The target is a gluconokinase from Heteroderinae nematodes, possibly a single domain of the protein. The site is a patch of helices, strands and loops that mixes charged and nonpolar side chains, and the binder is an antibody Fv with a heavy and a light chain.

Target sequence: MVLPSVIIIGGVCGSGKSTIGKELAERIGYAFLDADDLHTDEAKAKMGRAESLSDAERMPWLARISEILNANTDEKFVVACSALKRKYRSALLNGKRSERDKAIVMLVVPEEILRQRTAQRRGHFANTNLIPSQLDDLELPSQNEQEESRVVIVDGTQKVDEIVEESIRKTEN

Starting antibody: VH: DVQLQESGPGLVKPSQSLSLTCTVTGYSNIDYYQWNWIRQFPGNKLEWMGYIFHDGVTYYNPSLKSRISITRDTSKNQFFLQLNSVTTEDTATYYCAIRRSPLSYWGQGTLVTVSA VL: DIVLTQSPTIMSVSPGEKVTLTCSASSSDSSHQHYWYQQKPGSSPKVWIYSKSKLASGVPARFSGSGSGTSYSLTISSMEAEDAASYFCLQNRFKSATFGGGTKLELK

Predicted structure:
Amino acid sequence: MVLPSVIIIGGVCGSGKSTIGKELAERIGYAFLDADDLHTDEAKAKMGRAESLSDAERMPWLARISEILNANTDEKFVVACSALKRKYRSALLNGKRSERDKAIVMLVVPEEILRQRTAQRRGHFANTNLIPSQLDDLELPSQNEQEESRVVIVDGTQKVDEIVEESIRKTEN
Amino acid sequence: DVQLQESGPGLVKPSQSLSLTCTVTGYSNIDYYQWNWIRQFPGNKLEWMGYIFHDGVTYYNPSLKSRISITRDTSKNQFFLQLNSVTTEDTATYYCAIRRSPLSYWGQGTLVTVSA
Amino acid sequence: DIVLTQSPTIMSVSPGEKVTLTCSASSSDSSHQHYWYQQKPGSSPKVWIYSKSKLASGVPARFSGSGSGTSYSLTISSMEAEDAASYFCLQNRFKSATFGGGTKLELK
């Protein structure tokens, strides 16, 4: 059983991407990268005002994630990245080579739970006000996407341990 | 063999700008390398100053962000440090380094003294 | 805002003794890779351990690295004269990096 060298944990703000990503990385011995740390100061300020980023703003940010990964090819990563649209997920996977190299786990959480979780967080630049725009942007992985690429859905309302175990199981060869 | 060499003035007056060049030789492909400046103070403390990626994106130490600029000339395999408004506390040995894990190459360092 | 604390500043060790160097981070809440650098007088720092526990090319097998969260260590199973050097930890946070203050390891 072989895990991908990169596992991306996606979902809307409040879905648990960072919490799940950190726990998964610790458990499997991978480095952790939070893609929100790679936003420009301008982008962070915009999201702090509850303004969504356009495709034109997000695509360079996704490319930067790819460049970090390519600068560290001897390292295995868990990456927290919202990855809300299919074209964002395709850009993160960087083509259709080996399903074993990268996988995306999309955490799915009902809106009311997202709002509860984000209202309780401190020190985050993203907040509850981004949930409507991110839900509008969200393109849940279709059955075709899941069959054609290494993208899986995991129920993000489960306990942390259960989400991590399911993420491992669904991303293994 | 990849080699890095720092060059520039060894003496800079307070309030002026410190400007250094790093020249990289002996390489065939440095795609995805991070091009760093690091300095080491008297007393041996190391400080990461910033880096530039091969695509031109820069990241800086927050403590220096108002004063630092890192640029590069890909046609000459050179990258540059500019540190503005220096004081005597900027006296240090300045290193350039390129990195693509696990590969890491450092220059030998150049002492820059800031004094009147 | 991460501070990496290495203590003591100087450590003297006899040949053959086990050495443990420690590095404590002020926070564990962000993306990072953990590194150790070795520096001898007159030379630039060299990556010694990368990705927390992986030895750089040419590093003797007597070295090892470990840690998680806020606590990291470099261990030498049996001190040799050539191991006398300054050792710095570093956390690479991808948009930034922070060095520890260093520990000078001396042969007693």

Nothing here is measured: both the structures and the effects on binding are computed predictions. Numbering runs sequentially along each chain rather than following an antibody scheme, and residues not marked heavy or light belong to the target. Each candidate is built on and compared with the best design so far, called the template.

What does heavy Tyr32Glu/light His32Tyr do? The pair is predicted to be neutral, so the starting design remains the template. In CDR-H1, heavy Tyr32 lies against target Glu67 and Asn70, whereas glutamate forms a salt bridge with Lys96. Light position 32 loses its faint contact with target Phe32, and hydrogen bonds from heavy Tyr59 and heavy Arg100 disappear. Gains and losses may simply cancel.

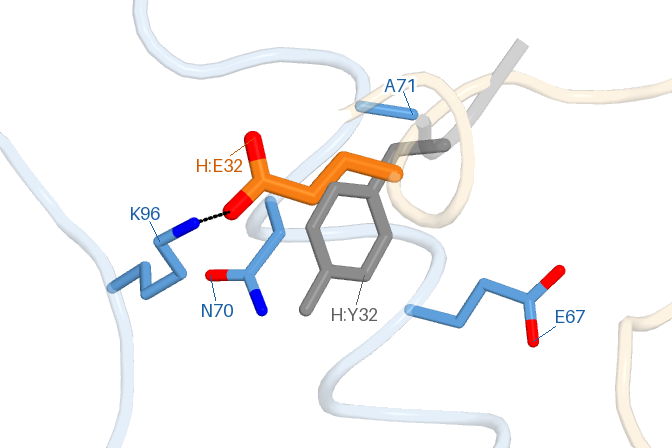
Heavy Tyr32Glu near target Glu67, Asn70 and Lys96, with the old side chain gray, the new one orange and target residues blue. The close-ups each come from a single predicted structure, whose polar contacts are dashed; the text follows the consensus of the predictions, so the two can differ.

How does heavy Arg99Gly/light Ser31Gly fare? The modelled interaction gets much weaker, and the antibody can no longer be placed reliably. In the template, heavy Arg99 in CDR-H3 hydrogen-bonds to Asn72, while light Ser31 in CDR-L1 bonds to Asp37 and the Asp34 backbone. Glycine offers no side chain for such bonds and may also loosen the loops.

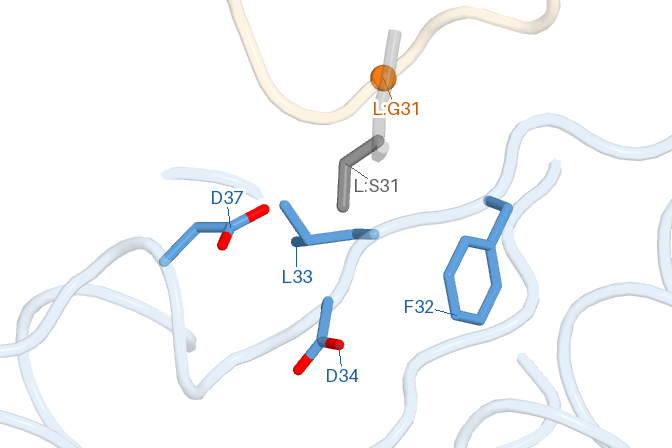
Light Ser31Gly beside target Leu33, Asp34 and Asp37.

What about light Gln33Arg/light Lys95Arg? These changes are predicted to be strongly deleterious, leaving the binding mode uncertain. Light Gln33 hydrogen-bonds to Glu75, and light Lys95 in CDR-L3 reaches the backbone of Asp37 and His39. Arginine might seem suited to these acidic surroundings, but its broad tip may not fit, and light position 95 already sits near the positive Lys44.

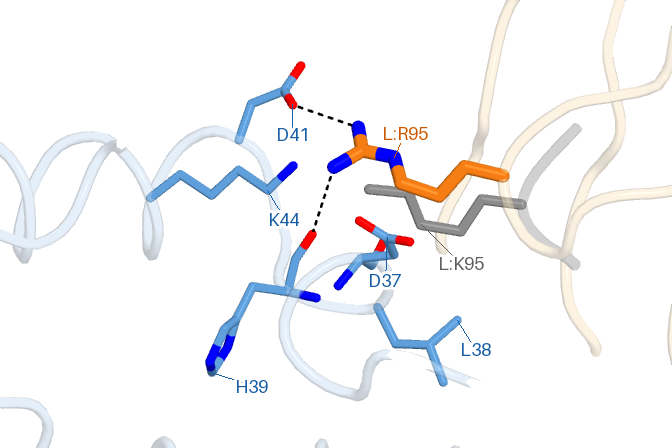
Light Lys95Arg with target Asp37, Leu38, His39 and Lys44.

Next, what comes of heavy Tyr32Phe/heavy Arg100Gly? The modelled interface deteriorates sharply, and no dependable complex emerges. Phenylalanine keeps the ring that meets Glu67 and Asn70, dropping only the hydroxyl. Glycine removes heavy Arg100's side chain, which rests on Ala71 and bonds to the Asn70 backbone. That is the more drastic change, though the pair cannot be separated.

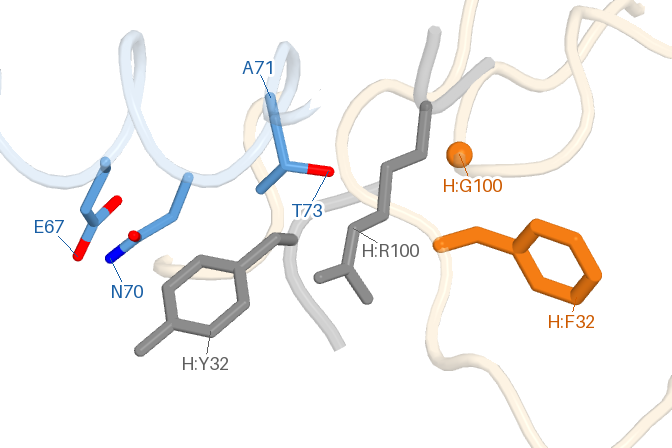
Heavy Tyr32Phe/heavy Arg100Gly, overlaid on the template's pose, near target Glu67, Asn70 and Ala71.

How does the interface respond to heavy Tyr59Leu/light Phe94Tyr? Predicted binding diminishes greatly, with no trustworthy placement. Heavy Tyr59 in CDR-H2 leans on Arg64 and hydrogen-bonds to it, and leucine has neither its ring nor its hydroxyl. Light Phe94 nestles among Leu33, Ile68 and Phe77, a nonpolar cluster where an added hydroxyl could be costly to bury.

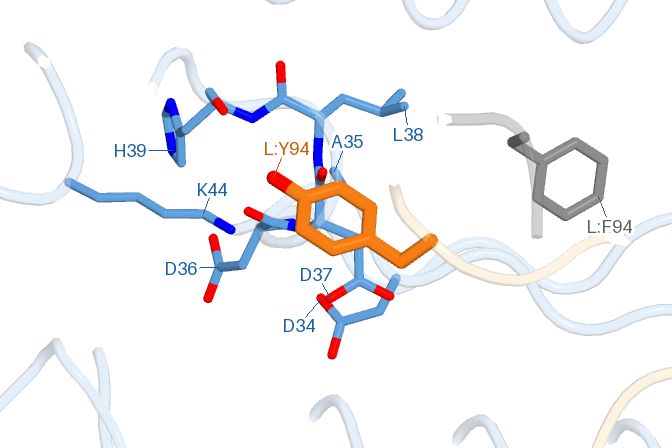
Light Phe94Tyr, overlaid on the template's pose, with target Asp37, Leu38 and His39.

What happens with heavy Ser101Gly/light Asp29Ile? The modelled interaction weakens markedly and its geometry becomes unclear. Heavy Ser101 pairs backbone to backbone with Ala71, touches Asn72 and hydrogen-bonds to Asp74. Glycine could keep the backbone bond but loses the hydroxyl. Light Asp29 bonds to Lys22 through its backbone, so isoleucine's cost, if any, may lie in loop shape or lost charge.

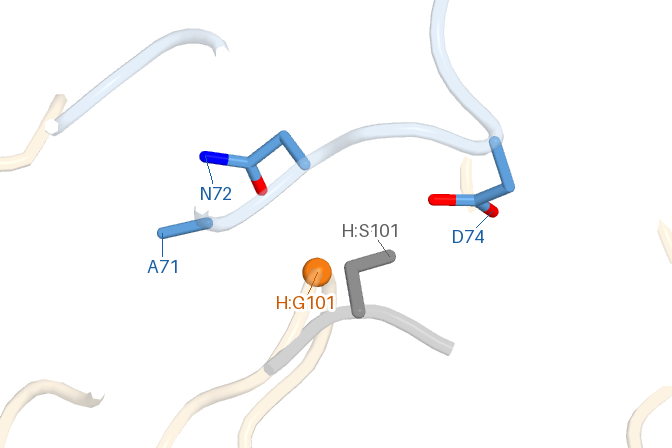
Heavy Ser101Gly, overlaid on the template's pose, beside target Ala71, Asn72 and Asp74.

And heavy Ser101Arg/light Lys95Tyr? This candidate is predicted to be highly deleterious and has no well-defined docking position. Arginine could in principle pair with Asp74, but it may crowd a spot where the two backbones meet closely. Tyrosine, meanwhile, takes away the amine that light Lys95 presents to Asp37 and His39.

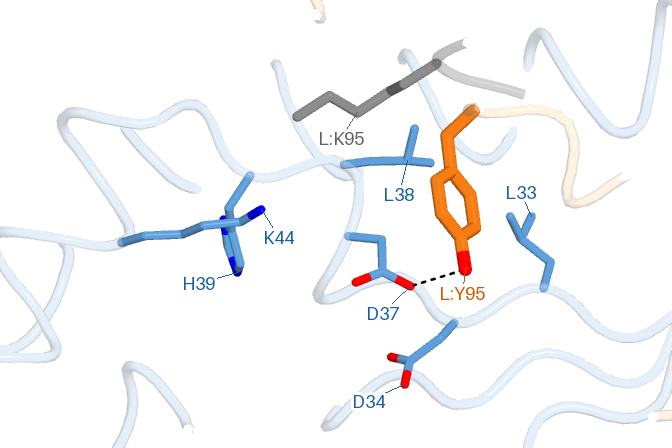
Light Lys95Tyr near target Asp37, Leu38 and His39.

Where does heavy Val57Asp/light Ser31Tyr lead? The modelled interface deteriorates badly, and the prediction cannot settle on an arrangement. Heavy Val57 rests against Arg64, so aspartate trades nonpolar contact for a possible charge pair. Tyrosine puts a large ring where the small light Ser31 approaches Leu33, Asp34 and Asp37, and there may be too little room.

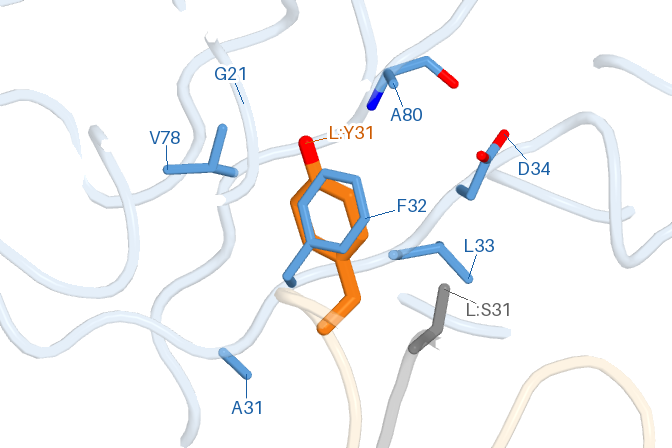
Light Ser31Tyr, overlaid on the template's pose, with target Phe32, Leu33 and Asp34.

What is the effect of heavy Tyr32Asp/heavy Ser101Gly? It is predicted to diminish binding severely, and the complex is too uncertain to interpret. Aspartate is shorter than the glutamate that reaches Lys96 in the first candidate, and heavy position 101 again loses its hydroxyl. Both candidates carrying heavy Ser101Gly fare poorly, which casts suspicion on it without isolating it.

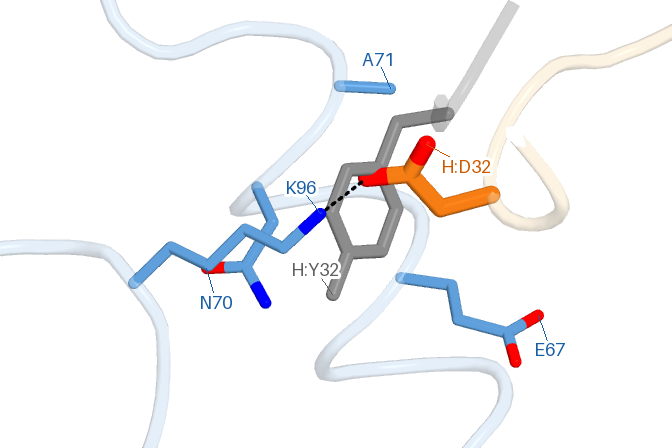
Heavy Tyr32Asp with target Glu67, Asn70 and Lys96.

What does heavy Asn29Ser/heavy Tyr32Glu bring? The modelled interaction gets stronger, and this candidate becomes the template. Heavy Glu32 again leaves Glu67 and Asn70 for a salt bridge with Lys96. Heavy Asp31 and heavy His54 gain contacts with Glu67, and heavy Asp55 no longer sits close to that like charge, although heavy Tyr59 loses its bond to Arg64.

Heavy position 29 has no lasting target contact before or after, so any effect is probably indirect. Since heavy Tyr32Glu is also part of a neutral pair, the salt bridge cannot take sole credit.

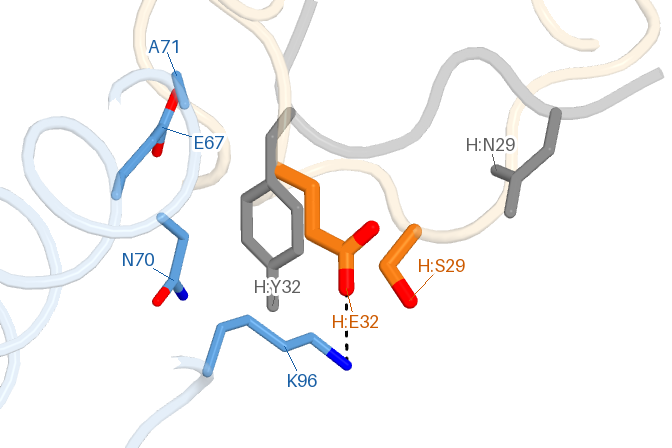
Heavy Asn29Ser/heavy Tyr32Glu near target Glu67, Asn70 and Lys96.

On this template, how does light His32Tyr/light Gln33Ile perform? It is predicted to be strongly deleterious. Light position 32 still only grazes the target, while isoleucine extends light position 33's contact from Glu75 to Asn72 and Phe77. Elsewhere, heavy Asp31 leaves Glu67 and heavy Tyr59 loses a bond to the His39 backbone. A nonpolar side chain may sit poorly beside Asn72 and Glu75, despite touching more.

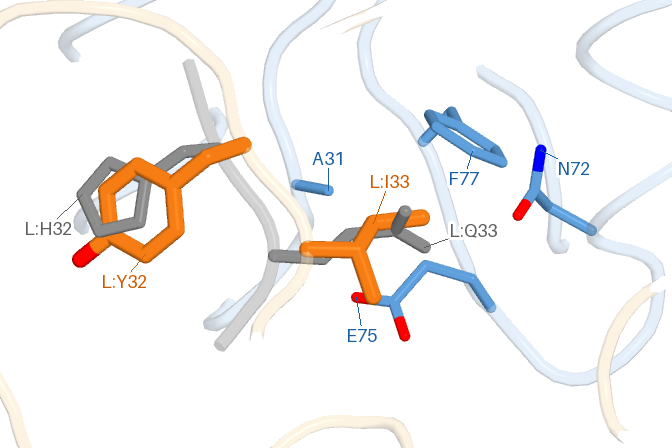
Light His32Tyr/light Gln33Ile with target Ala31, Asn72, Glu75 and Phe77.

What follows from heavy Gln34Asn/light His32Tyr? The modelled interaction becomes far weaker, with no credible orientation for the antibody. Heavy Gln34 touches Ala71, and asparagine, one carbon shorter, may fall short of it. Light His32 merely brushes target Ala31 and Phe32, so its contacts explain little.

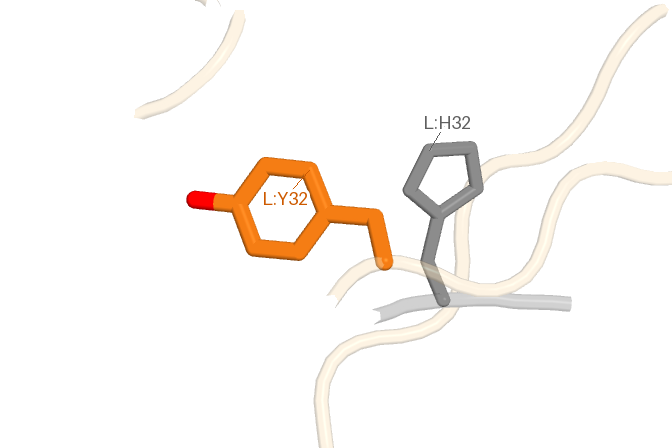
Light His32Tyr, with no target residue close enough to be drawn.

How about heavy His54Pro/light His32Tyr? The modelled interface deteriorates greatly. Heavy His54 touches Ala63 and hydrogen-bonds to Glu67 through both backbone and side chain. Proline can donate neither bond and merely touches Glu67, while heavy Asp31 and heavy Phe53 lose that residue. Light Tyr32 now reaches Leu33, Ile68 and Phe77, but this apparently does not compensate.

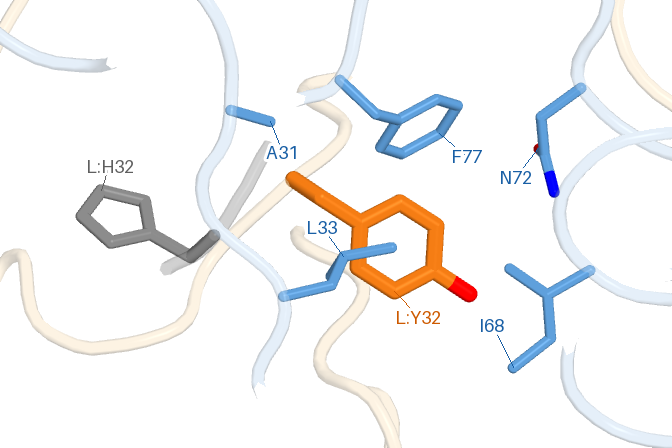
Light His32Tyr with target Leu33, Ile68 and Phe77.

What does heavy Tyr59Phe/light His32Tyr do? It is predicted to boost binding greatly, and both changes pass into the template. Heavy Tyr59 had been lying against Leu38 and bonding to the Leu38 and His39 backbone, and phenylalanine keeps only the nonpolar contact. Light Tyr32 skims the target much as histidine did, and light Gln33 stops resting on Glu75.

The contacts do not explain so large a gain. Perhaps the hydroxyl's bonds fail to repay the cost of stripping away its water, but neither change is tested alone.

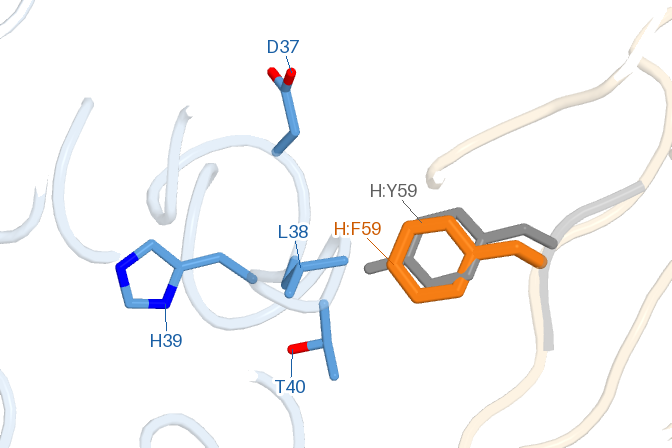
Heavy Tyr59Phe beside target Asp37, Leu38, His39 and Thr40.

What happens with heavy Phe59Tyr/light Tyr32Glu? The modelled interaction gets much weaker. The restored hydroxyl bonds to the Leu38 backbone, light Glu32 makes no lasting target contact, and heavy Arg100 ends up near the like-charged Lys96. This fits a preference for phenylalanine at heavy position 59, though losing the light chain's ring could matter as much.

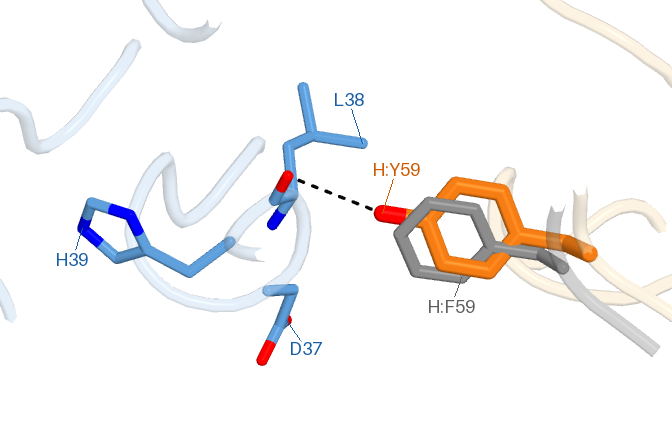
Heavy Phe59Tyr next to target Asp37, Leu38 and His39.

How does heavy Phe53Tyr/heavy Val57Ile turn out? These changes are predicted to be severely deleterious, and the docking becomes unreliable. Heavy Phe53 fits among Leu38, Arg64, Glu67 and Ile68, while heavy Val57 meets Thr40 and Arg64. Each change adds only a small group, which suggests that at least one of these CDR-H2 positions has little space to spare.

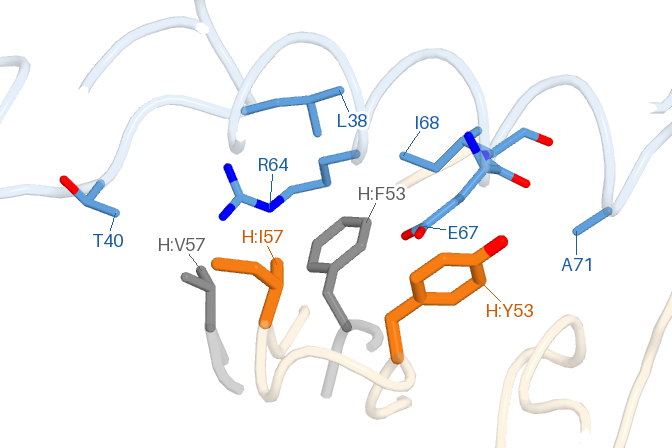
Heavy Phe53Tyr/heavy Val57Ile, with target Leu38, Thr40, Arg64, Glu67 and Ile68.

What about heavy Phe53Val/light Tyr50Ile? Predicted binding drops steeply, and no convincing complex forms. Valine is probably too small to span the surface that heavy Phe53 covers from Leu38 to Ile68. Isoleucine also removes the flat ring that light Tyr50, a framework residue, lays against Asp74.

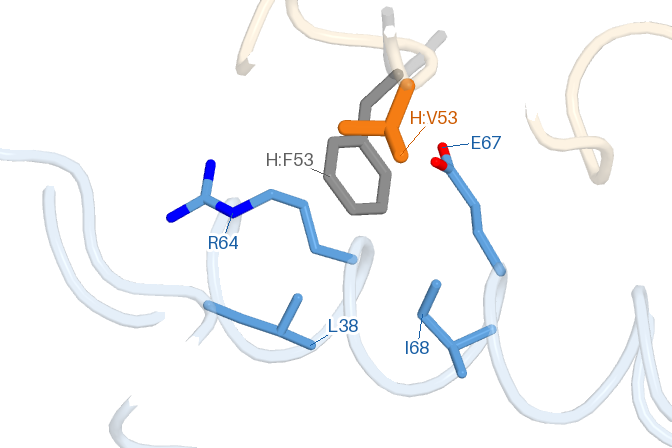
Heavy Phe53Val with target Leu38, Arg64, Glu67 and Ile68.

The best design overall carries heavy Asn29Ser/heavy Tyr32Glu/heavy Tyr59Phe/light His32Tyr. Its interface is confidently modelled, and its predicted binding is far stronger than that of the start.

Final antibody: VH: DVQLQESGPGLVKPSQSLSLTCTVTGYSSIDEYQWNWIRQFPGNKLEWMGYIFHDGVTFYNPSLKSRISITRDTSKNQFFLQLNSVTTEDTATYYCAIRRSPLSYWGQGTLVTVSA VL: DIVLTQSPTIMSVSPGEKVTLTCSASSSDSSYQHYWYQQKPGSSPKVWIYSKSKLASGVPARFSGSGSGTSYSLTISSMEAEDAASYFCLQNRFKSATFGGGTKLELK

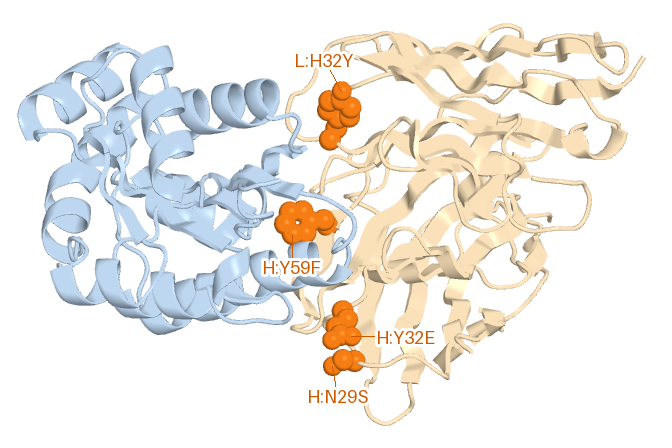
The final complex, with the target pale blue, the antibody pale orange and side chains that differ from the start as orange spheres.

So what does this target want? Because the changes come in pairs, preferences at single positions remain inferences. The predictions favor a core of phenylalanines: heavy Phe53 and heavy Phe59 against Leu38, and light Phe94 against Leu33, Ile68 and Phe77, with a compact heavy Val57 beside Thr40 and Arg64.

Around that core, they favor matched charges, with heavy Glu32 facing Lys96, heavy Asp55 facing Arg64, heavy Lys65 facing Asp41 and light Lys95 facing Asp37. They also favor keeping hydrogen-bond partners: heavy His54 for Glu67, heavy Arg99 and light Gln33 for Asn72, and the small heavy Ser101 for Ala71 and Asp74.

The modelled results argue against glycine in the contacting loops, proline at heavy position 54, bulky replacements for light Ser31 or heavy Ser101, and hydroxyls on the core rings. Above all, they favor preserving the fit over simply adding contacts.